Shaping an antibody to fit the chain ends of profilin

The N-terminal methionine of profilin offers a binder both a flexible, nonpolar side chain and a backbone open to hydrogen bonding. Nearby lie the terminal helices and their aromatic residues. The target here is a chelicerate profilin, an actin-binding protein, and the binder is an antibody Fv. All structures and outcomes below are computed, and none has been measured.

Target sequence: MSWQAYVDNQICSQVSCKIAVIAGLQDGTVWAKYEADEHSKITPEELKAIADTMKNNPGAFQETGIRFGGEKFFCLHAENNLLRGRKGSSALCIVATNTCLLAAATTDGFPPGQLNTVIEKLGDYLRSSNY

Starting design: VH: QVQLVQSGAEVKKPGSSVKVSCKASGYTFSYYEIHWVRQAPGQGLEWMGEILPLFDYIDYNQRFKGRVTITADESTSTAYMELSSLRSEDTAVYYCARTLRAPSGALDIWGQGTLVTVSS VL: DIVMTQTPLSLSVTPGQPASISCRSSQSLPKYPAYITRHWYLQKPGQSPQLLIYELSNRFSGVPDRFSGSGSGTDFTLKISRVEAEDVGVYYCMQFLDNLLTFGQGTKLEIK

A model of the two together, with the target as the first chain:
């Protein structure tokens, strides 16, 4: 499975996504992505900012929110390797492995528990593969 | 020790099918991709397709136009590749190989190869 | 179709001398970092291929440090600092992008 196949077949096939992305943890460089439309855009700068804050001070997300895809999500949970957020009925889950960042934001009304299960399980698998 | 052991050499007639087996040992079978790669005599390597049992993910090189079928049996830790409608140009050594780590596609363990000869 | 072009296709090297093998992807710009999808293999006479370098520059377990990999953009290179008799065989570059695993044509290395 290529990096793009993980986005397409293991995330977007199970989750109705506005954005799904796999990126380099150190620099936010996008390895593969899905963006539903022109309003749902992810940038390396956003991804690097997220990764740096998760590493250095994940608690800061409780005060600042999570900027993802040009939108601001309310922080529901923040750890060094796991973020969960919400904007209205759109859910966000972000997982950091040793080398990459996995993130997806749902379309409105998609169950956040299903998003979390998909992203966190994929993160666990990539960690077991030394990613 | 990690190894892949393939079924023995086969001689086939044009228009028939061949099914090559690849038995894995020494690791958690479902967590690693198995890729199939062939090598015609005196030629380079050609990718045929892959399976990742954990996600029930199968993908094929479109050059085979639906002639290839890849399956796995997790209970026996065995992958299979079936090539149908055989032609003389399908004469090759067929390898199975495991990824070092998904999703990079690096193939760290290779089977010994299975020679398939297609002759009229 | 993506084409992986190796140069040279054949090398004849005096033992102890360096060797360099280049590979170029026909894809004009990679969609993501080249280092996560580019690898090198050696097929010794009568053997299955074996992994030498994975993810551009990492030596696989048991590969001598005289082997190194590098590259950027569409181009990547395998170098052998001092060729030895055991290095004879066919070298293949490989890329796994866009659900397609593509090998180069191979470079045959022989000892003079």

Numbering is sequential along each chain. Antibody residues are marked VH or VL, and unmarked residues belong to profilin. In the starting design, which serves as the initial running best, both antibody chains meet at Met1, while the VH loops also reach Tyr125 and Tyr131.

The first mutant combines VH Glu33Lys with VL Ile36Phe. The glutamate hydrogen-bonds to the backbone of Met1, and the isoleucine only grazes Trp3. The predicted effect is strongly negative, and no reliable model of the complex emerges. A lysine may be repelled by profilin's positively charged amino terminus, although the larger VL side chain could also contribute.

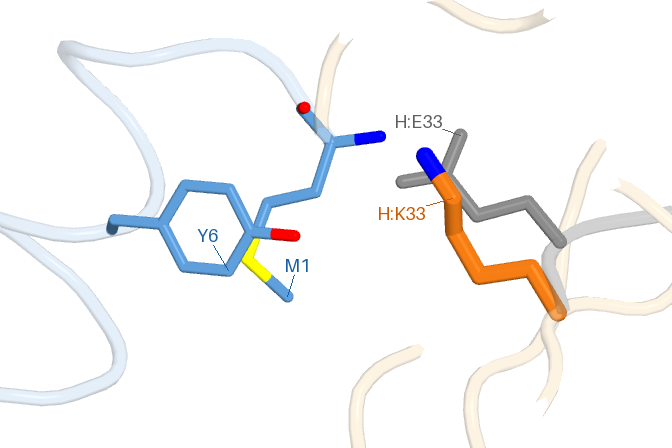
VH Glu33Lys is shown with the old side chain in gray, the new one in orange, and profilin's Met1 and Tyr6 in blue. In every panel, a dashed line is a polar contact in that particular model; the text counts only contacts that most of the models share.

VH Ala102Met is next paired with VL Glu55Tyr. The alanine lightly touches Tyr6, Tyr125 and Tyr131, while the glutamate has no lasting contact with profilin. This mutant scores below the running best. The methionine rests against Tyr131 and the new tyrosine hydrogen-bonds to it, but VH Arg101 leaves Asn130 and Tyr131 for Tyr125 and Ser128. The new contacts may not repay that displacement.

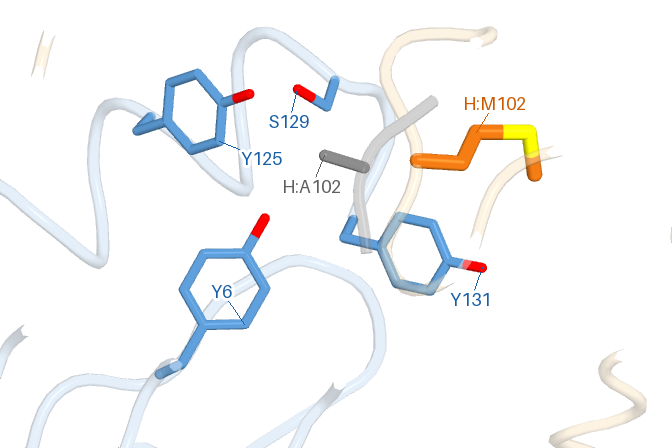
VH Ala102Met is shown with profilin's Tyr6, Tyr125, Ser129 and Tyr131.

Another mutant carries VH Tyr31Val and VL Phe96Ser. The tyrosine bonds through its backbone to Tyr125, and the phenylalanine lies against Met1. The pair is predicted to be very harmful, and the antibody can no longer be placed with confidence. Loss of nonpolar cover for Met1 is a plausible cause, but valine might also disturb its own loop.

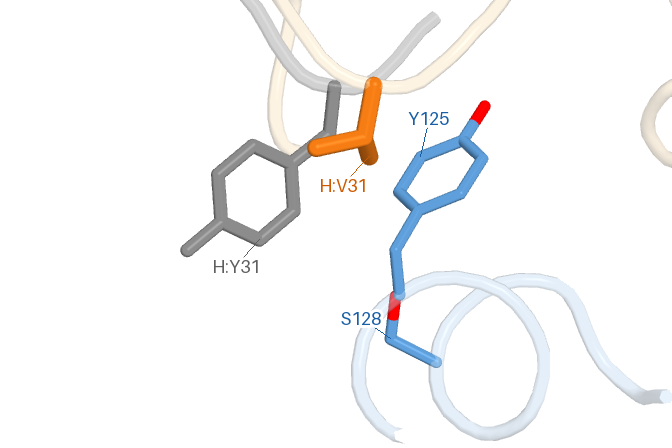
VH Tyr31Val appears beside profilin's Tyr125 and Ser128.

VH Pro103Tyr replaces a ring that contacts Ser2, Trp3 and Tyr131, and the accompanying VL Tyr35Gln replaces one with no steady partner on profilin. The mutant scores far above the running best and takes its place. The new tyrosine retains Ser2 and Trp3, while neighboring VH Ala102 now presses against Tyr131 and bonds through its backbone to Ser129. VL Gln35 makes no steady contact, though VL Tyr32 reaches Thr29. Both loops may have settled differently, so neither substitution can take sole credit.

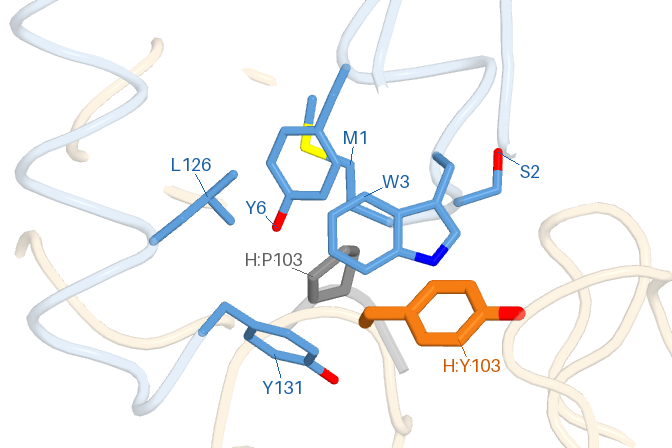
VH Pro103Tyr is shown with profilin residues including Ser2, Trp3 and Tyr131.

On this background, VH Ala102Pro is tested alone. The alanine lies against Tyr125 and Tyr131, with backbone hydrogen bonds to Ser129 and Tyr131. The predicted effect is positive, and the substitution is carried forward. Proline gives up the bond to Ser129, keeps the one to Tyr131, and nestles among Tyr125, Leu126, Ser129 and Tyr131. Its compact ring probably fills this space better than alanine, without the long reach of methionine.

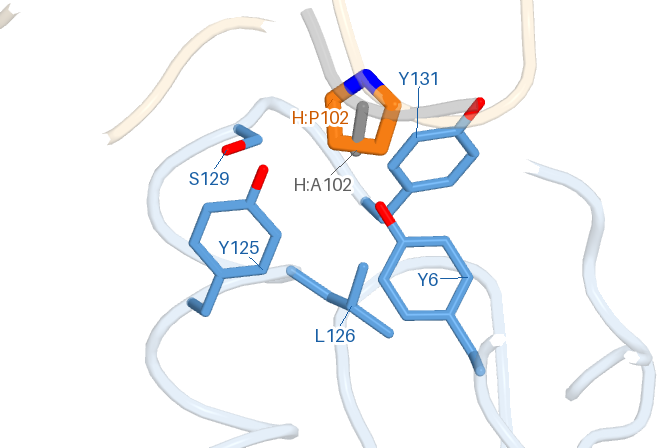
VH Ala102Pro sits among profilin's Tyr6, Tyr125, Leu126, Ser129 and Tyr131.

The next substitutions are VH Tyr57Trp and VH Arg101Tyr. The original tyrosine contacts Met1, Ala5 and Asn9, while the arginine lies along Tyr131 and bonds to the Asn130 backbone. Together they score far below the running best and yield no dependable structure. Crowding by tryptophan or loss of the arginine's hydrogen bond could be responsible.

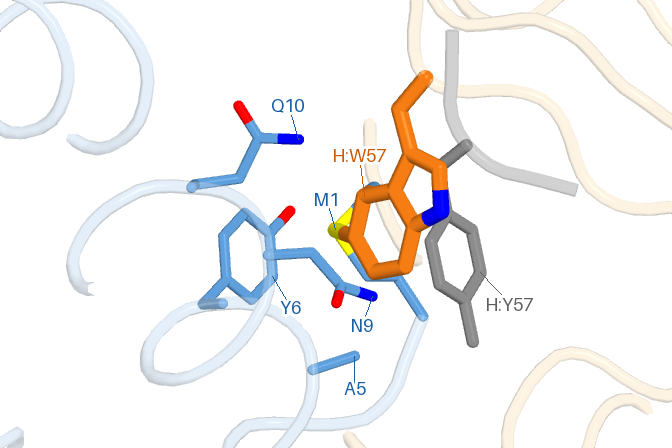
VH Tyr57Trp is shown near profilin's Met1, Ala5 and Asn9.

VH Tyr103Gly and VH Ser104Thr alter adjacent positions, where the tyrosine leans on Ser2 and Trp3 and the serine brushes Tyr131. The pair is predicted to be helpful and joins the running best. Neither new residue makes much contact, but VH Pro102 now reaches Tyr6 and VH Arg101 hydrogen-bonds to Tyr131. The altered loop may seat these neighbors better, outweighing a new approach between the like charges of VL Lys31 and profilin's Lys33.

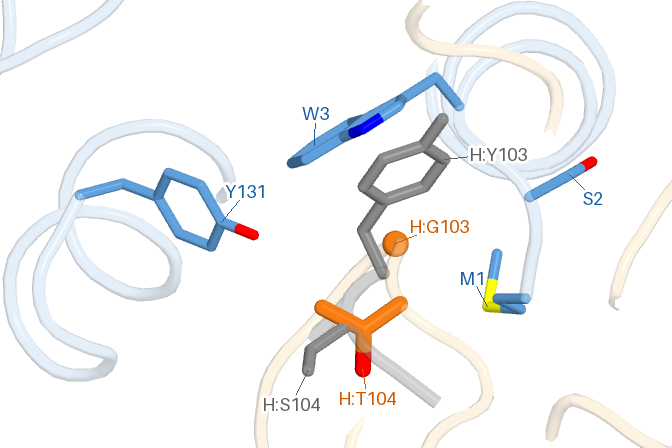
VH Tyr103Gly and VH Ser104Thr appear with profilin's Met1, Ser2, Trp3 and Tyr131.

In the same loop, VH Arg101Lys is combined with VH Gly103Ala. The arginine both touches and hydrogen-bonds to Tyr131, and the glycine skims Met1, Trp3 and Tyr6. The change is predicted to be harmless but brings no gain, so it is not kept. Lysine stays against Tyr131 without the bond, and alanine meets Trp3. A small loss and a small gain may cancel, or both may matter little.

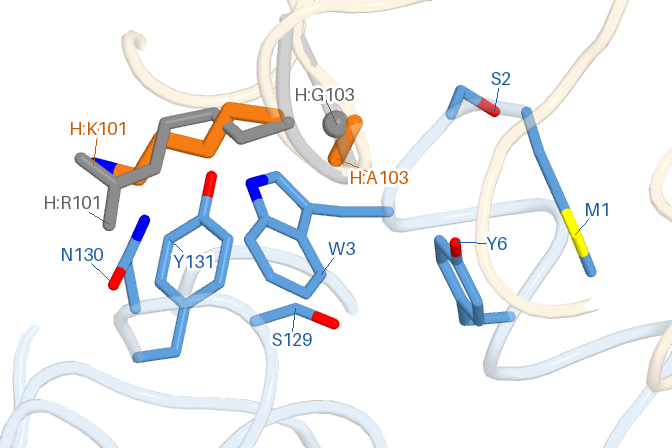
VH Arg101Lys and VH Gly103Ala are shown with profilin residues including Trp3, Asn130 and Tyr131.

VH Tyr57Asn comes with VL Asn99Ser. The tyrosine covers Met1 and Asn9, and the VL asparagine bonds to both the backbone and side chain of Ser2. Here the predicted effect is negative. VH Asn57 keeps only Met1, and VL Ser99 only the Ser2 backbone, suggesting that the shorter side chains hold the N-terminal segment less completely.

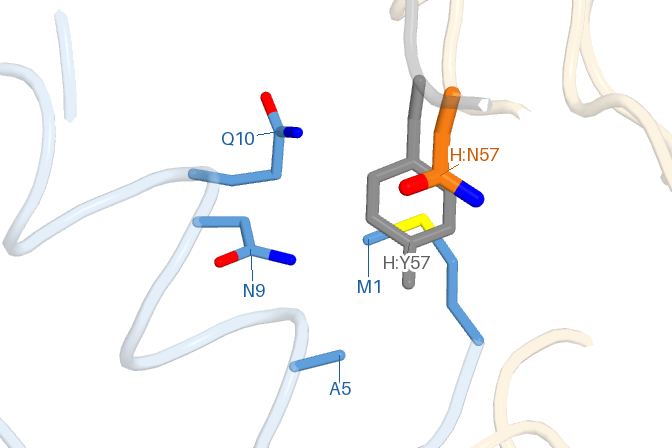
VH Tyr57Asn is drawn with profilin's Met1, Ala5, Asn9 and Gln10.

The following mutant contains VH Phe55Asn and VL Tyr32Asp. The phenylalanine rests on Gln10 and Tyr125, and the tyrosine spans Val30, Trp31 and Lys33. It scores far below the running best. The asparagine bonds to Gln10 but leaves Tyr125, and the aspartate scarcely reaches profilin. VL Gln35 also loses a bond to Gln4 that it makes in the running best. Small polar groups probably cannot replace the broad surfaces of the rings.

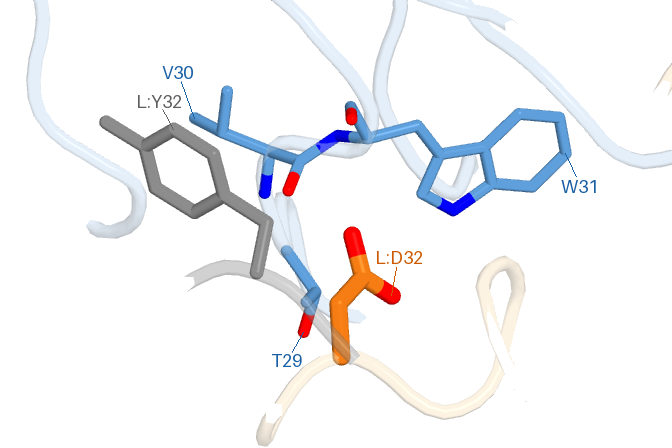
VL Tyr32Asp is shown near profilin's Thr29, Val30 and Trp31, with the old binder superimposed on the new pose.

VL Tyr32Met changes that same tyrosine, alongside VL Phe96Glu at a ring that contacts Met1 and Ser2. The combination is predicted to be harmful. The methionine retains only Val30, and the glutamate bonds to the backbones of Met1 and Ser2. VL Gln35 trades its Gln4 bond for contact with Trp3. The added hydrogen bonds apparently do not make up for the lost aromatic packing.

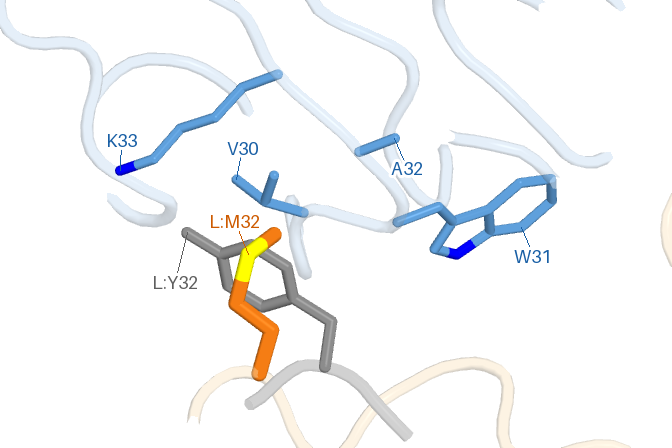
VL Tyr32Met appears with profilin's Val30, Trp31, Ala32 and Lys33.

VH Tyr57Arg and VL Asn99Tyr revisit the tyrosine over Met1 and Asn9 and the asparagine bonded to Ser2. Their predicted effect is strongly negative. Arginine preserves the old contacts, and the new tyrosine reaches Gln4, Ala5 and Asp8 while its backbone bonds to Ser2. Across the interface, however, VH Pro102 loses Tyr6 and Leu126, and VH Arg101 loses its bond to Tyr131. The local gains may come at the price of unseating that loop.

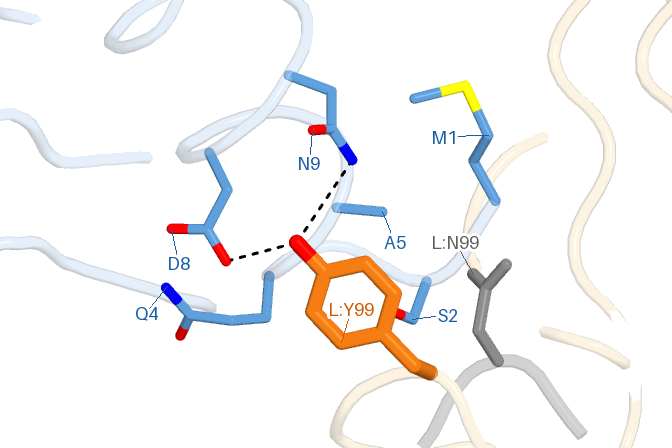
VL Asn99Tyr is shown with profilin residues including Ser2, Gln4, Ala5 and Asp8.

Next come VH Gly103Arg and VH Thr104Ser. The glycine lies just within reach of Met1, Trp3 and Tyr6, as the threonine does of Tyr131. This mutant scores far below the running best. Arginine presses on Ser2 and Trp3, while VH Pro102 loses Tyr6 and VL Gln35 its bond to Gln4. Earlier running bests accommodated both VH Ser104 and a bulky VH Tyr103, so positive charge near the amino terminus is a likelier cause than size alone.

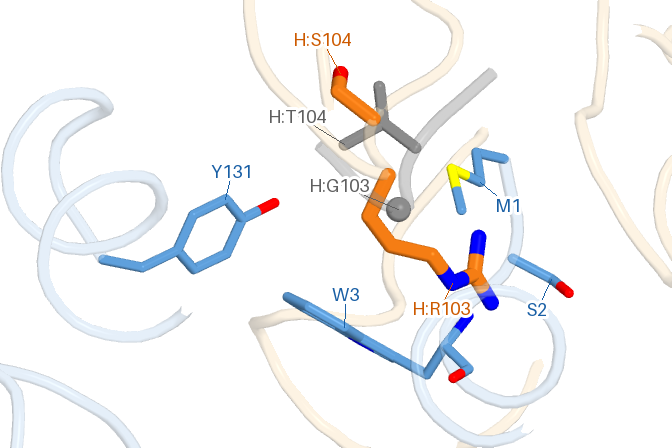
VH Gly103Arg and VH Thr104Ser are drawn with profilin's Met1, Ser2, Trp3 and Tyr131.

VH Glu33Phe replaces the glutamate that touches Met1 and bonds to its backbone, while VH Gly103Tyr replaces the glycine skimming Met1, Trp3 and Tyr6. The pair is predicted to be very harmful, leaving no trustworthy arrangement of the complex. Because the tyrosine was tolerated earlier, suspicion falls mainly on the loss of the glutamate.

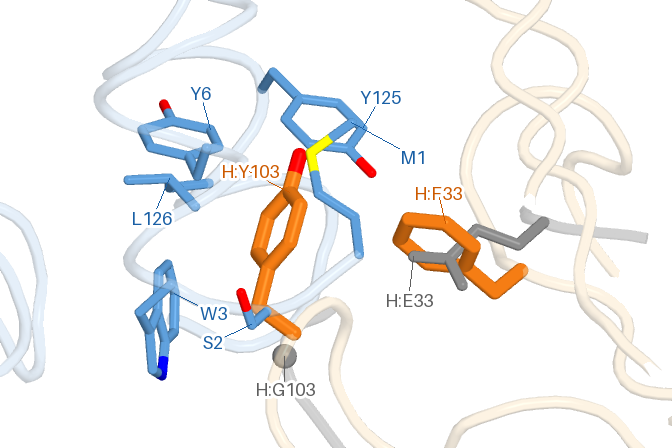
VH Glu33Phe and VH Gly103Tyr appear with profilin residues including Met1, Ser2, Trp3 and Tyr6.

VH Glu50Leu, made alone, changes the other glutamate bonded to the Met1 backbone. It scores about level with the running best, which is retained. Leucine makes only glancing contact with Met1, so this hydrogen bond seems dispensable, perhaps because VH Glu33 remains.

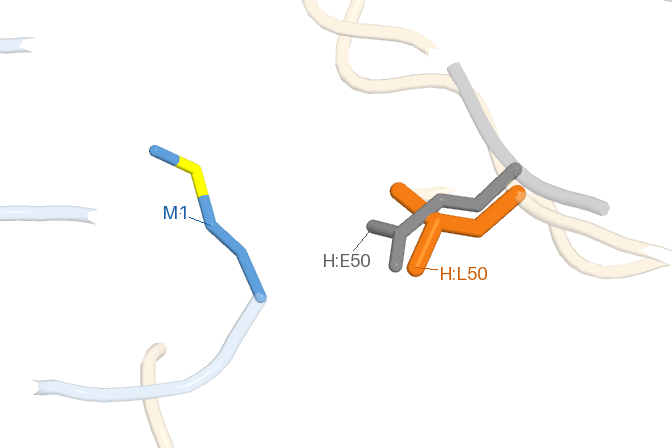
VH Glu50Leu is shown beside profilin's Met1.

VH Tyr31Phe is paired with VH Gly103Arg. The tyrosine lies against Tyr125 and bonds to it through the backbone, and the glycine grazes Met1, Trp3 and Tyr6. The predicted effect is large and negative. Phenylalanine preserves the Tyr125 contacts, whereas arginine again meets Ser2 and Trp3, and VH Pro102 loses Tyr6 and Leu126. The recurring pattern points to the arginine, although it is never tested alone.

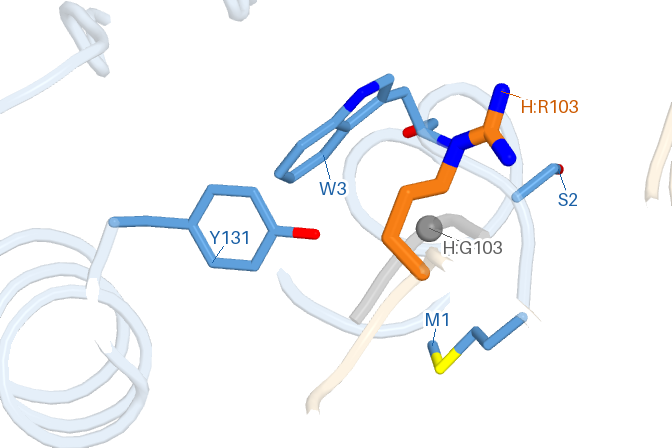
VH Gly103Arg is shown with profilin's Met1, Ser2, Trp3 and Tyr131.

The best design overall differs from the start by VH Ala102Pro, VH Pro103Gly, VH Ser104Thr and VL Tyr35Gln. It scores far above the starting design, and its interface is predicted with confidence.

Final design: VH: QVQLVQSGAEVKKPGSSVKVSCKASGYTFSYYEIHWVRQAPGQGLEWMGEILPLFDYIDYNQRFKGRVTITADESTSTAYMELSSLRSEDTAVYYCARTLRPGTGALDIWGQGTLVTVSS VL: DIVMTQTPLSLSVTPGQPASISCRSSQSLPKYPAQITRHWYLQKPGQSPQLLIYELSNRFSGVPDRFSGSGSGTDFTLKISRVEAEDVGVYYCMQFLDNLLTFGQGTKLEIK

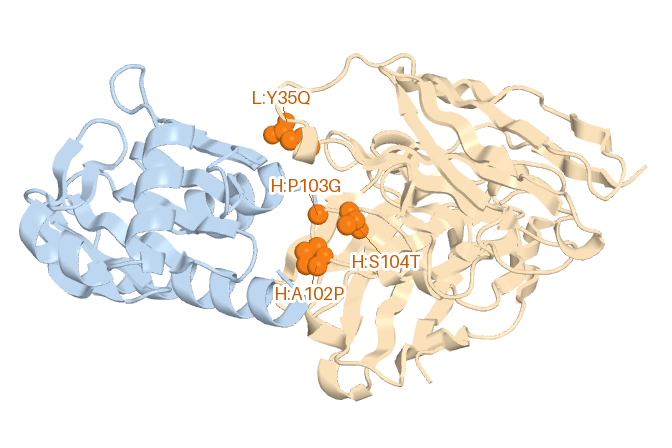
The final complex has profilin in pale blue, the antibody in pale orange, and the side chains that differ from the start as orange spheres.

The predictions favor a binder that holds both ends of the profilin chain. At the N-terminus, they favor an acidic VH Glu33 against the Met1 backbone, aromatic cover from VH Tyr57 and VL Phe96, and hydrogen bonds from VL Asn99 to Ser2, while VH Glu50 can give way to leucine. At the C-terminus, they favor a compact VH Pro102 among the tyrosines, flanked by arginine or lysine at VH 101 and glycine or alanine at VH 103. Rings at VH 31 and VH 55 meet Tyr125, and another at VL 32 covers the region around Trp31.

Most of these preferences rest on paired substitutions, and only the benefit of VH Pro102 is isolated. With that caution, the predictions argue against positive charge at VH 33 or VH 103, against trading contacting rings for small or polar side chains, and against new contacts that draw VH Pro102 away from Tyr6 and Leu126.